A surface that mixes exposed hydrophobic side chains with charged groups poses a double problem: a binder must cover the former while giving any polar group it buries a partner. The site studied here, on an SHSP domain-containing protein from Bacillus coahuilensis, presented that problem across helices, strands and loops.

Target sequence: MNVPEDQNHLGRWESVLKGLLLDPFTNYLDEQLFRIDLYDTTDKYIIEVLTENLDIDEIEITKEGKLLAIQLKILGEASVRLRKVPFPFDLKFHQVEAIKYRHWFEISINKEAIKSNVNQFNIRIQGE

The starting design was a 74-residue minibinder with four helices: GFASPYSISDSLARDYARLFLEIIREYAPGEELFDYFRSMSEEELTEFVFRFVRRYGLAAFLELLVFIIEKYKR

In silico complex, binder last:
């Protein structure tokens, strides 16, 4: 049985990315910080943040150019847990909304741009 | 619900392939490291995103993009 030599040609992009010290344990951040999922609809991007086993004091969502910073302040923890999600536009021109449920919260980002700044800077949601 | 961490929809993959190229062009325009990706068609880059997410997960791909933005921001 012969394996074609060219099947490792795509390994070139993996070699490129190793120079950036990418971490192959992709689920580690979900377990050590908090789990997120990202999907889209026709008109929105949706982030779901799992909060079921987290004793959340405050949630802060901040627009940082193309990055949406999601910060969880957990009761009993000295430092906040932070993850960032990139988007294909500058977030200052796009509506962002957040709704907290019992065991998760949902962030929706409108794909359509508004000509003026729609949000001031951030969204804060208090825990229970 | 939460989707599998190793899957990504077609539409999301296309959007984030375009984003990847935009980030490289905006933040790392002179970095020869990324020439390999600049030579890719949009379709090839979308396939790269599918393969990356299948192997390393969606979270890892998002972290790659954040890493590039933060490493090369001015």

All structures were modeled, and every effect on binding is a prediction rather than a measurement. Each mutant was made from the best design so far and compared with it.

## Mutant 1: Y27->D + Y36->V

The Y27->D + Y36->V mutant looked like a much worse binder than the starting design in the predictions. Binder Y27, in helix 1, had only grazed target K66, whereas Y36, in helix 2, had lain against target R12 and W13. The mutant could not be placed reliably on the target. Valine offers less surface than tyrosine and favors helices less, but its effect could not be separated from that of the new charge.

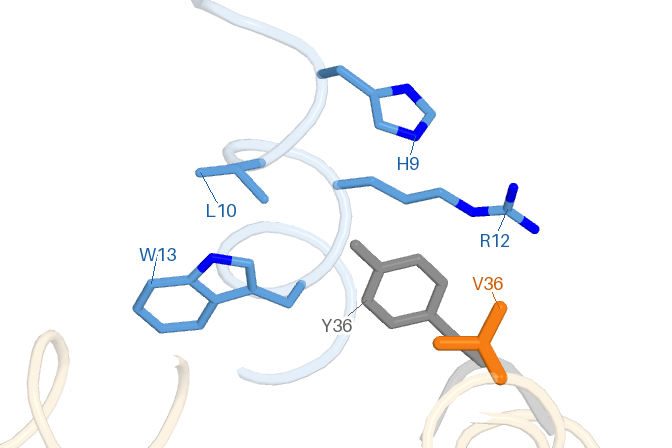
Y36->V laid onto the earlier pose near target H9, L10, R12 and W13, with the old side chain gray, the new one orange and target residues blue. These views use one predicted model apiece and draw its polar contacts as dashes; the discussion ignores those that don't recur across predictions.

## Mutant 2: E26->W + F52->M

E26->W + F52->M sharply weakened predicted affinity. Binder E26, in helix 1, had brushed target K66, and tryptophan found no lasting contact. In helix 3, F52 had packed against target W13 and L17, while methionine only skimmed L17 and L21. Losing the aromatic ring was the likelier cause, although neither mutation was tested alone.

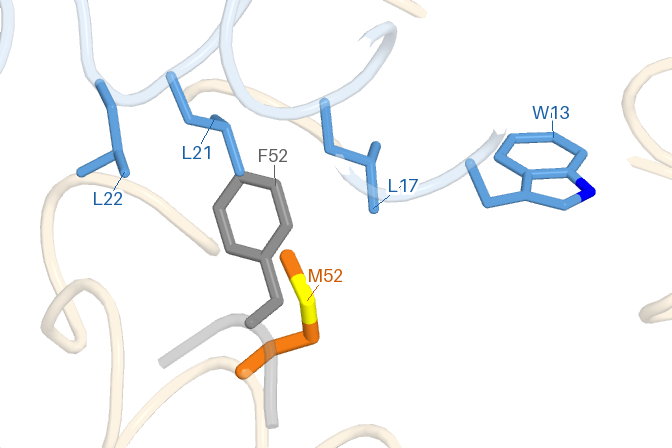
F52->M beside target W13, L17, L21 and L22.

## Mutant 3: I69->K

The expectation for I69->K was far weaker binding. Binder I69, in helix 4, had rested on target L67, and with lysine there the model gave no trustworthy arrangement. A charged side chain probably suited this hydrophobic contact poorly, particularly with target K66 next door.

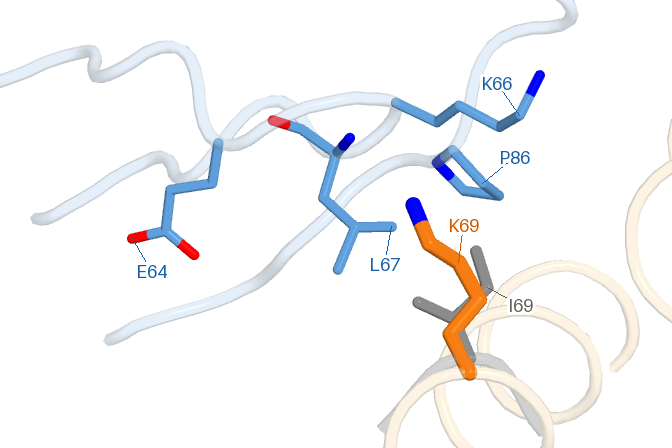
I69->K laid onto the earlier pose near target E64, K66, L67 and P86.

## Mutant 4: E63->F

With E63->F, predicted binding suffered heavily. Binder E63, in helix 4, had touched target L29. Phenylalanine instead met target I36 and L38 as the binder shifted, and binder F2 lost its hold on target R35, I36 and D37. The ring found hydrophobic partners, but its bulk may have been incompatible with the original fit.

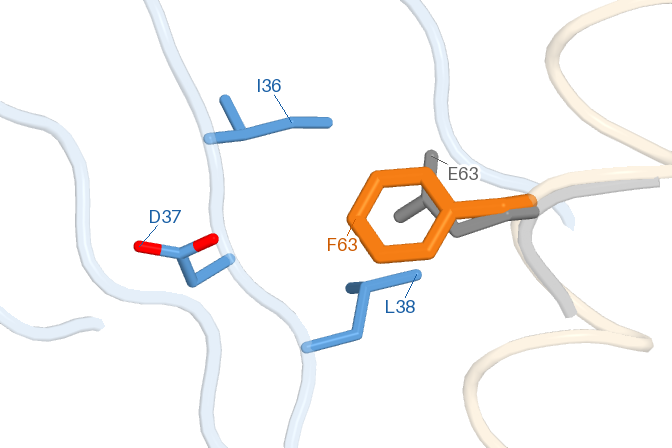
E63->F near target I36, D37 and L38, with the old binder laid onto the new pose.

## Mutant 5: F48->M

F48->M appeared to leave predicted affinity lower. Binder F48, in helix 3, had spanned target W13 and L17, but methionine reached only W13. The binder moved, and its N-terminal loop traded contacts with target R35, I36 and D37 for Y39 and D40. A flexible chain seemed to cover the target helix less well than a broad ring.

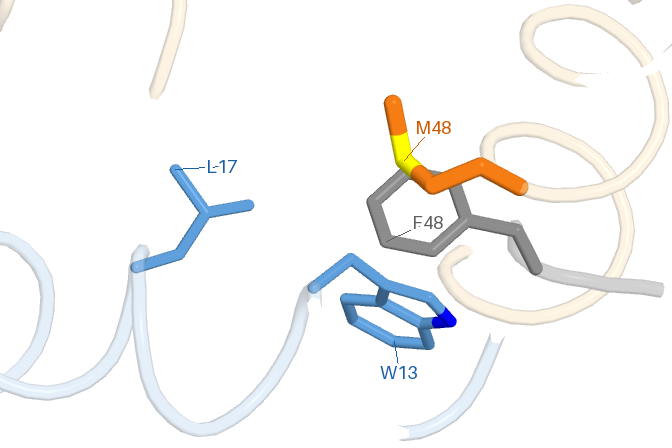
F48->M beside target W13 and L17.

## Mutant 6: Y6->K + Y56->F

The computed effect of Y6->K + Y56->F was a steep drop in affinity. Binder Y6, in the N-terminal loop, had hydrogen-bonded to target N27, and Y56, in helix 3, had packed against target P24. Neither replacement kept a stable contact, and binder A3 lost its backbone hydrogen bonds to target R35 and D37. The loop may have come loose, but either mutation could have been responsible.

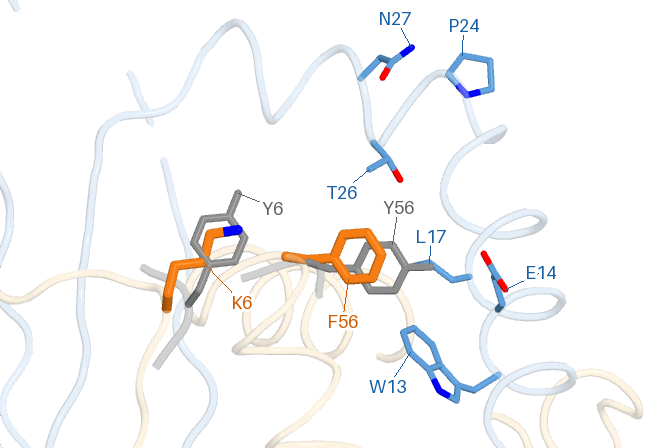
Y6->K + Y56->F with target W13, E14, L17, P24, T26 and N27.

## Mutant 7: F34->L

The F34->L mutant was modeled as a much worse binder than the best design so far, still the starting sequence. Phenylalanine and leucine at this helix 2 position both packed against target L20. Neighboring binder residues gained contacts, while F2 lost target R35, I36 and D37. The local contacts did not explain so large a penalty.

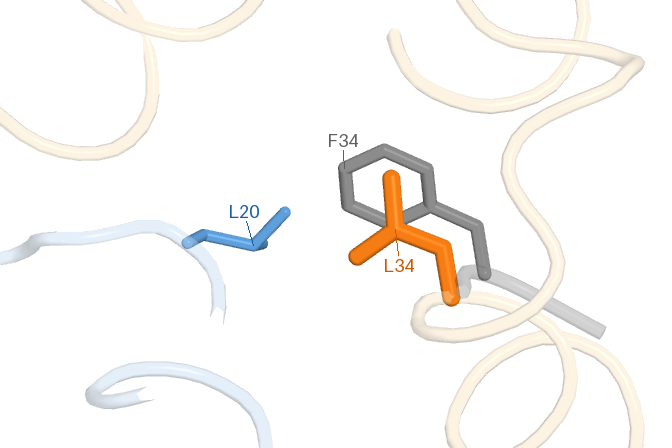
F34->L beside target L20.

## Mutant 8: L12->R

L12->R greatly weakened predicted affinity. Binder L12, in helix 1, had nestled against target L38, Y39, D40 and Y45, and the arginine mutant had no dependable binding mode. Although D40 offered an opposite charge, this largely hydrophobic spot probably could not accommodate a long, charged side chain.

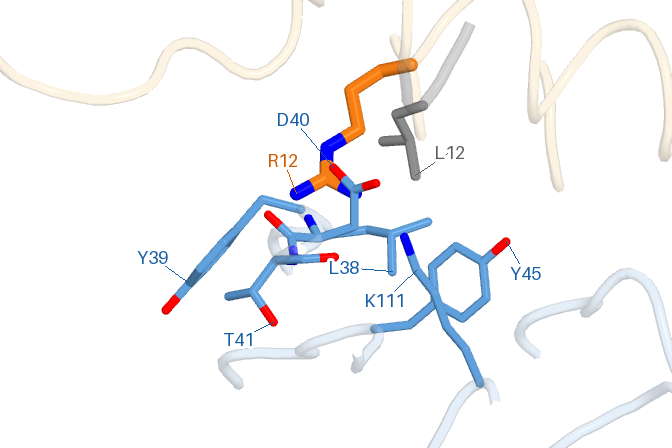
L12->R laid onto the earlier pose near target L38, Y39, D40 and Y45.

## Mutant 9: F37->I + L62->P

F37->I + L62->P was expected to strengthen binding, and the mutant became the best design so far. Binder F37, in helix 2, had covered target W13 and L17, whereas isoleucine scarcely reached W13. In helix 4, L62 had contacted target L38 and P86, and proline settled against V85 and P86.

The binder shifted, with F2 leaving target R35, I36 and D37, P5 meeting target Y39, and S9 hydrogen-bonding to target D40. The two smaller side chains may have allowed a better overall seating, but neither could be credited alone. Similar loop changes had accompanied F48->M, so they were not sufficient to explain the gain.

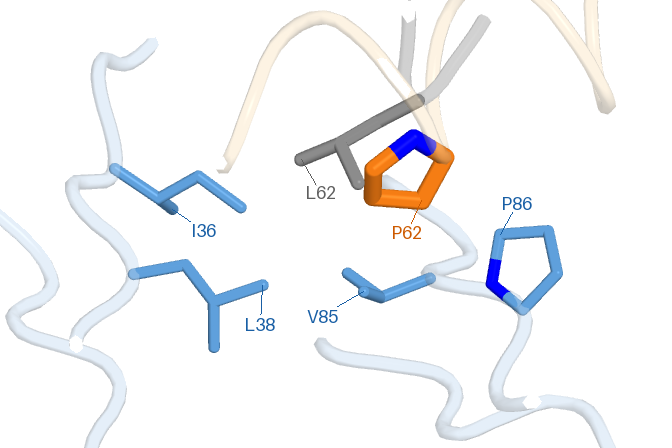
L62->P near target I36, L38, V85 and P86.

## Mutant 10: L58->R + E70->K

For L58->R + E70->K, predicted binding suffered severely. In the new pose, binder L58 had lain along target L38, Y39 and D40, while E70, further along helix 4, had no persistent partner. The mutant could not be docked with confidence. Arginine in place of a packed leucine recalled L12->R, although the charge reversal at position 70 may also have contributed.

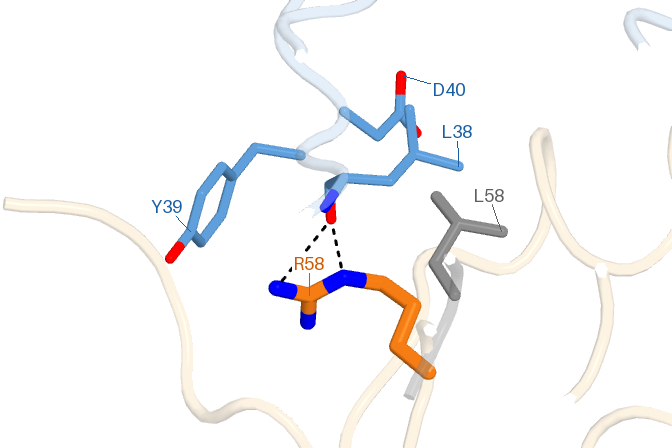
L58->R beside target L38, Y39 and D40.

## Mutant 11: F34->L

On the F37->I + L62->P background, F34->L seemed to leave predicted affinity about where it was, and it was not kept. Binder F34 had packed against target L20, and leucine made no consistent contact, while binder A59 gained one with target I36. A mutation that had been very costly in the starting design was thus tolerated here, suggesting that its effect depended on the surrounding pose.

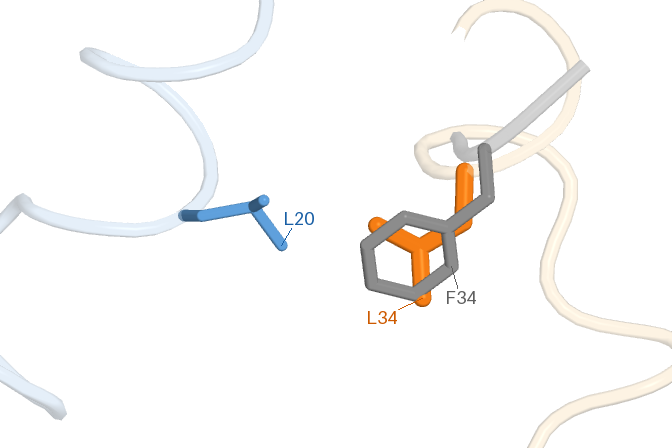
F34->L near target L20.

## Mutant 12: Y36->K

The modeled effect of Y36->K was to lower affinity. Binder Y36 had packed against target H9 and W13 and hydrogen-bonded to the H9 backbone. Lysine retained only the W13 contact. Its hydrocarbon stem could lie against tryptophan, but apparently did not replace the ring and hydroxyl of tyrosine.

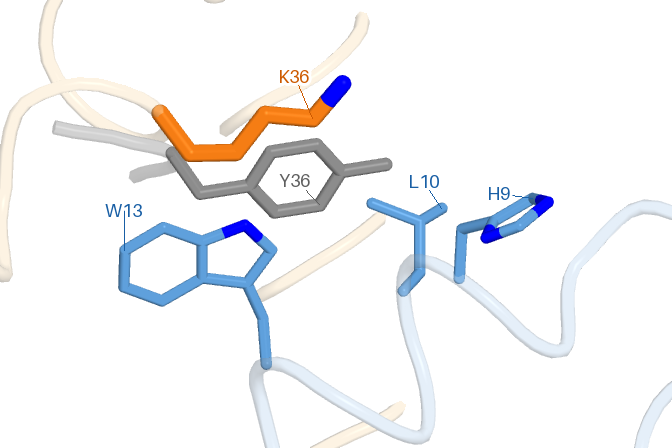
Y36->K near target H9, L10 and W13.

## Mutant 13: E63->S

The E63->S mutant was predicted to be a better binder than the best design so far, and replaced it. Binder E63 had contacted target F25 and L29, hydrogen-bonded to Q32 and formed a salt bridge with R83. Serine kept the F25 contact and hydrogen-bonded to R83.

Binder E22 lost its salt bridge to target K66, but L33 gained target L17, and F52 gained target L22 and F25. A small polar residue probably let the hydrophobic surfaces close together while still partnering the arginine. This was consistent with the penalty for bulky phenylalanine here in the earlier pose.

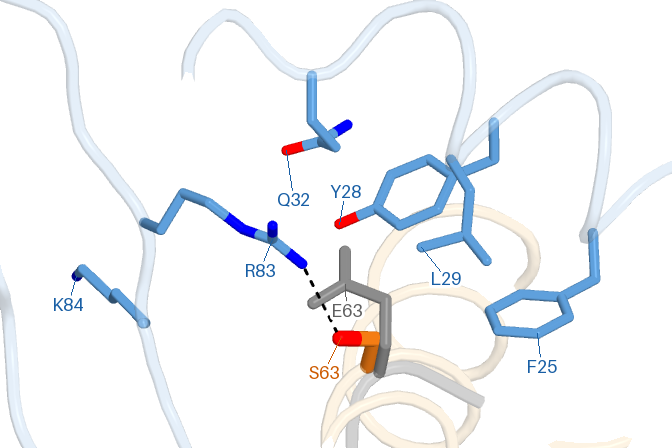
E63->S among target F25, Y28, L29, Q32, R83 and K84.

## Mutant 14: Y36->I + E47->W

Y36->I + E47->W weakened predicted affinity. Isoleucine exchanged the contacts of binder Y36 with target H9 and W13 for R12 and V16. In helix 3, E47 had lacked a regular partner, whereas tryptophan packed against target N2 and P4 and hydrogen-bonded to the N2 backbone. Binder L33, however, lost target L17 and L20, and F52 lost target L22. The new contacts apparently did not compensate, though the two mutations could not be disentangled.

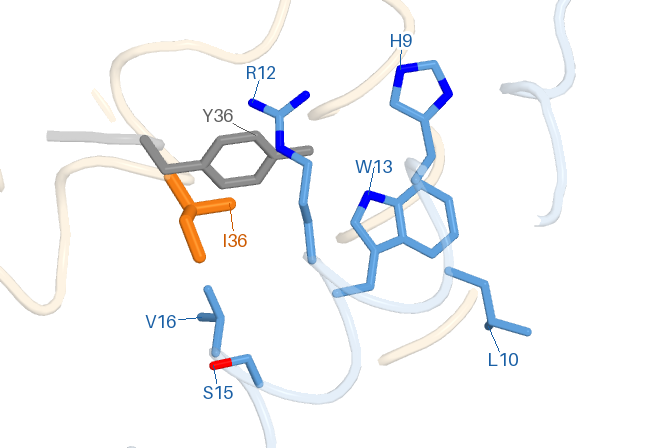
Y36->I near target H9, R12, W13 and V16.

## Mutant 15: E70->K

E70->K alone was expected to weaken binding. Binder E70 had held no stable contact, and lysine just brushed target F25. The pose nevertheless shifted, separating binder L33 from target L17 and binder F52 from target L22 and F25, the packing gained with E63->S. The charge reversal may have acted indirectly, since its own contacts explained little.

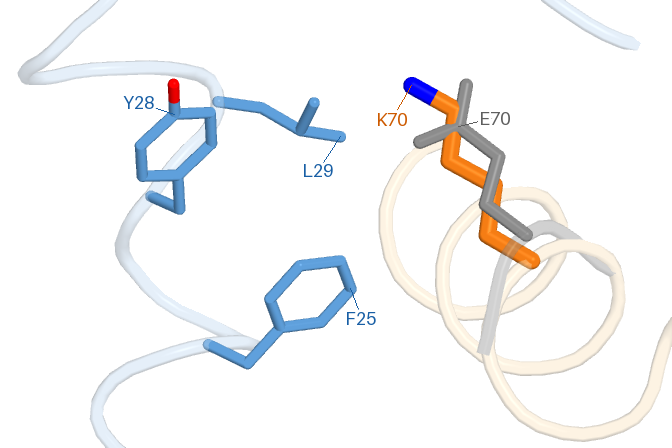
E70->K near target F25, Y28 and L29.

## Mutant 16: L33->I + F34->L

With L33->I + F34->L, predicted binding suffered greatly. Binder L33, in helix 2, had reached target W13, V16, L17 and L20, but isoleucine kept only W13. F34 had covered target L20 and L21, and leucine held neither. As the binder moved, F52 and A60 lost target F25, and F67 lost target L21. Isoleucine branches close to the backbone and may have lacked leucine's reach, but F34->L had varied too much with background for the loss to be assigned to either mutation.

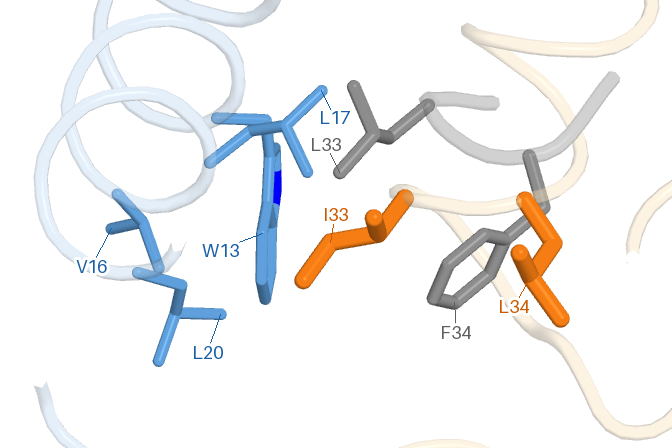
L33->I + F34->L near target W13, V16, L17 and L20, with the old binder laid onto the new pose.

## The final design

The best design overall was mutant 13, carrying F37->I + L62->P + E63->S. It was predicted to bind far better than the starting design, with a confidently modeled interface.

Final sequence: GFASPYSISDSLARDYARLFLEIIREYAPGEELFDYIRSMSEEELTEFVFRFVRRYGLAAFPSLLVFIIEKYKR

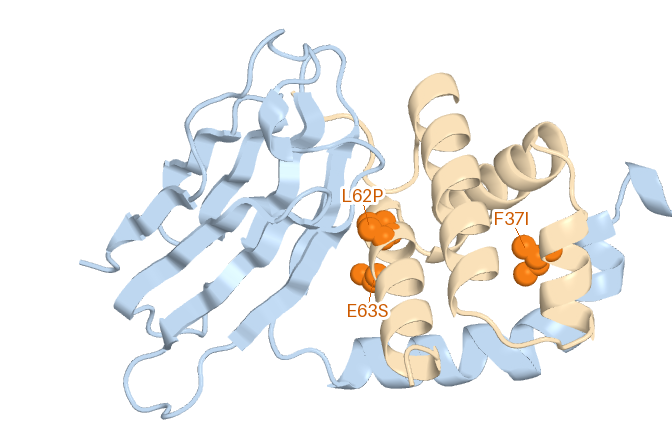
The final complex, with the target pale blue, the binder pale orange and side chains differing from the start shown as orange spheres.

## What the predictions favored

The predictions favored broad hydrophobic cover of the target's helical face, from H9 and W13 through L17 and L21 to F25. Binder L33, F34, Y36, F48, F52, L64 and F67 supplied much of it. Single mutations supported tyrosine over lysine at position 36 and phenylalanine over methionine at 48, while the evidence for L33 and F52 came from paired mutations.

On the target's strands and adjoining loop, the favored design placed leucines at binder positions 12 and 58 beside target D40 and its hydrophobic neighbors. Binder S9 hydrogen-bonded to D40, and Y16 to the P86 backbone. Compact residues were preferred in helix 4: proline at 62 against target V85 and P86, introduced together with isoleucine at 37, and serine at 63 between target F25 and R83.

The predictions disfavored lysine or arginine in place of packed hydrophobic residues, a bulky ring at binder position 63, and charge reversal at 70. Extra salt bridges or peripheral contacts did not appear to repay the loss of central packing, and even conservative mutations had to be judged in the pose at hand.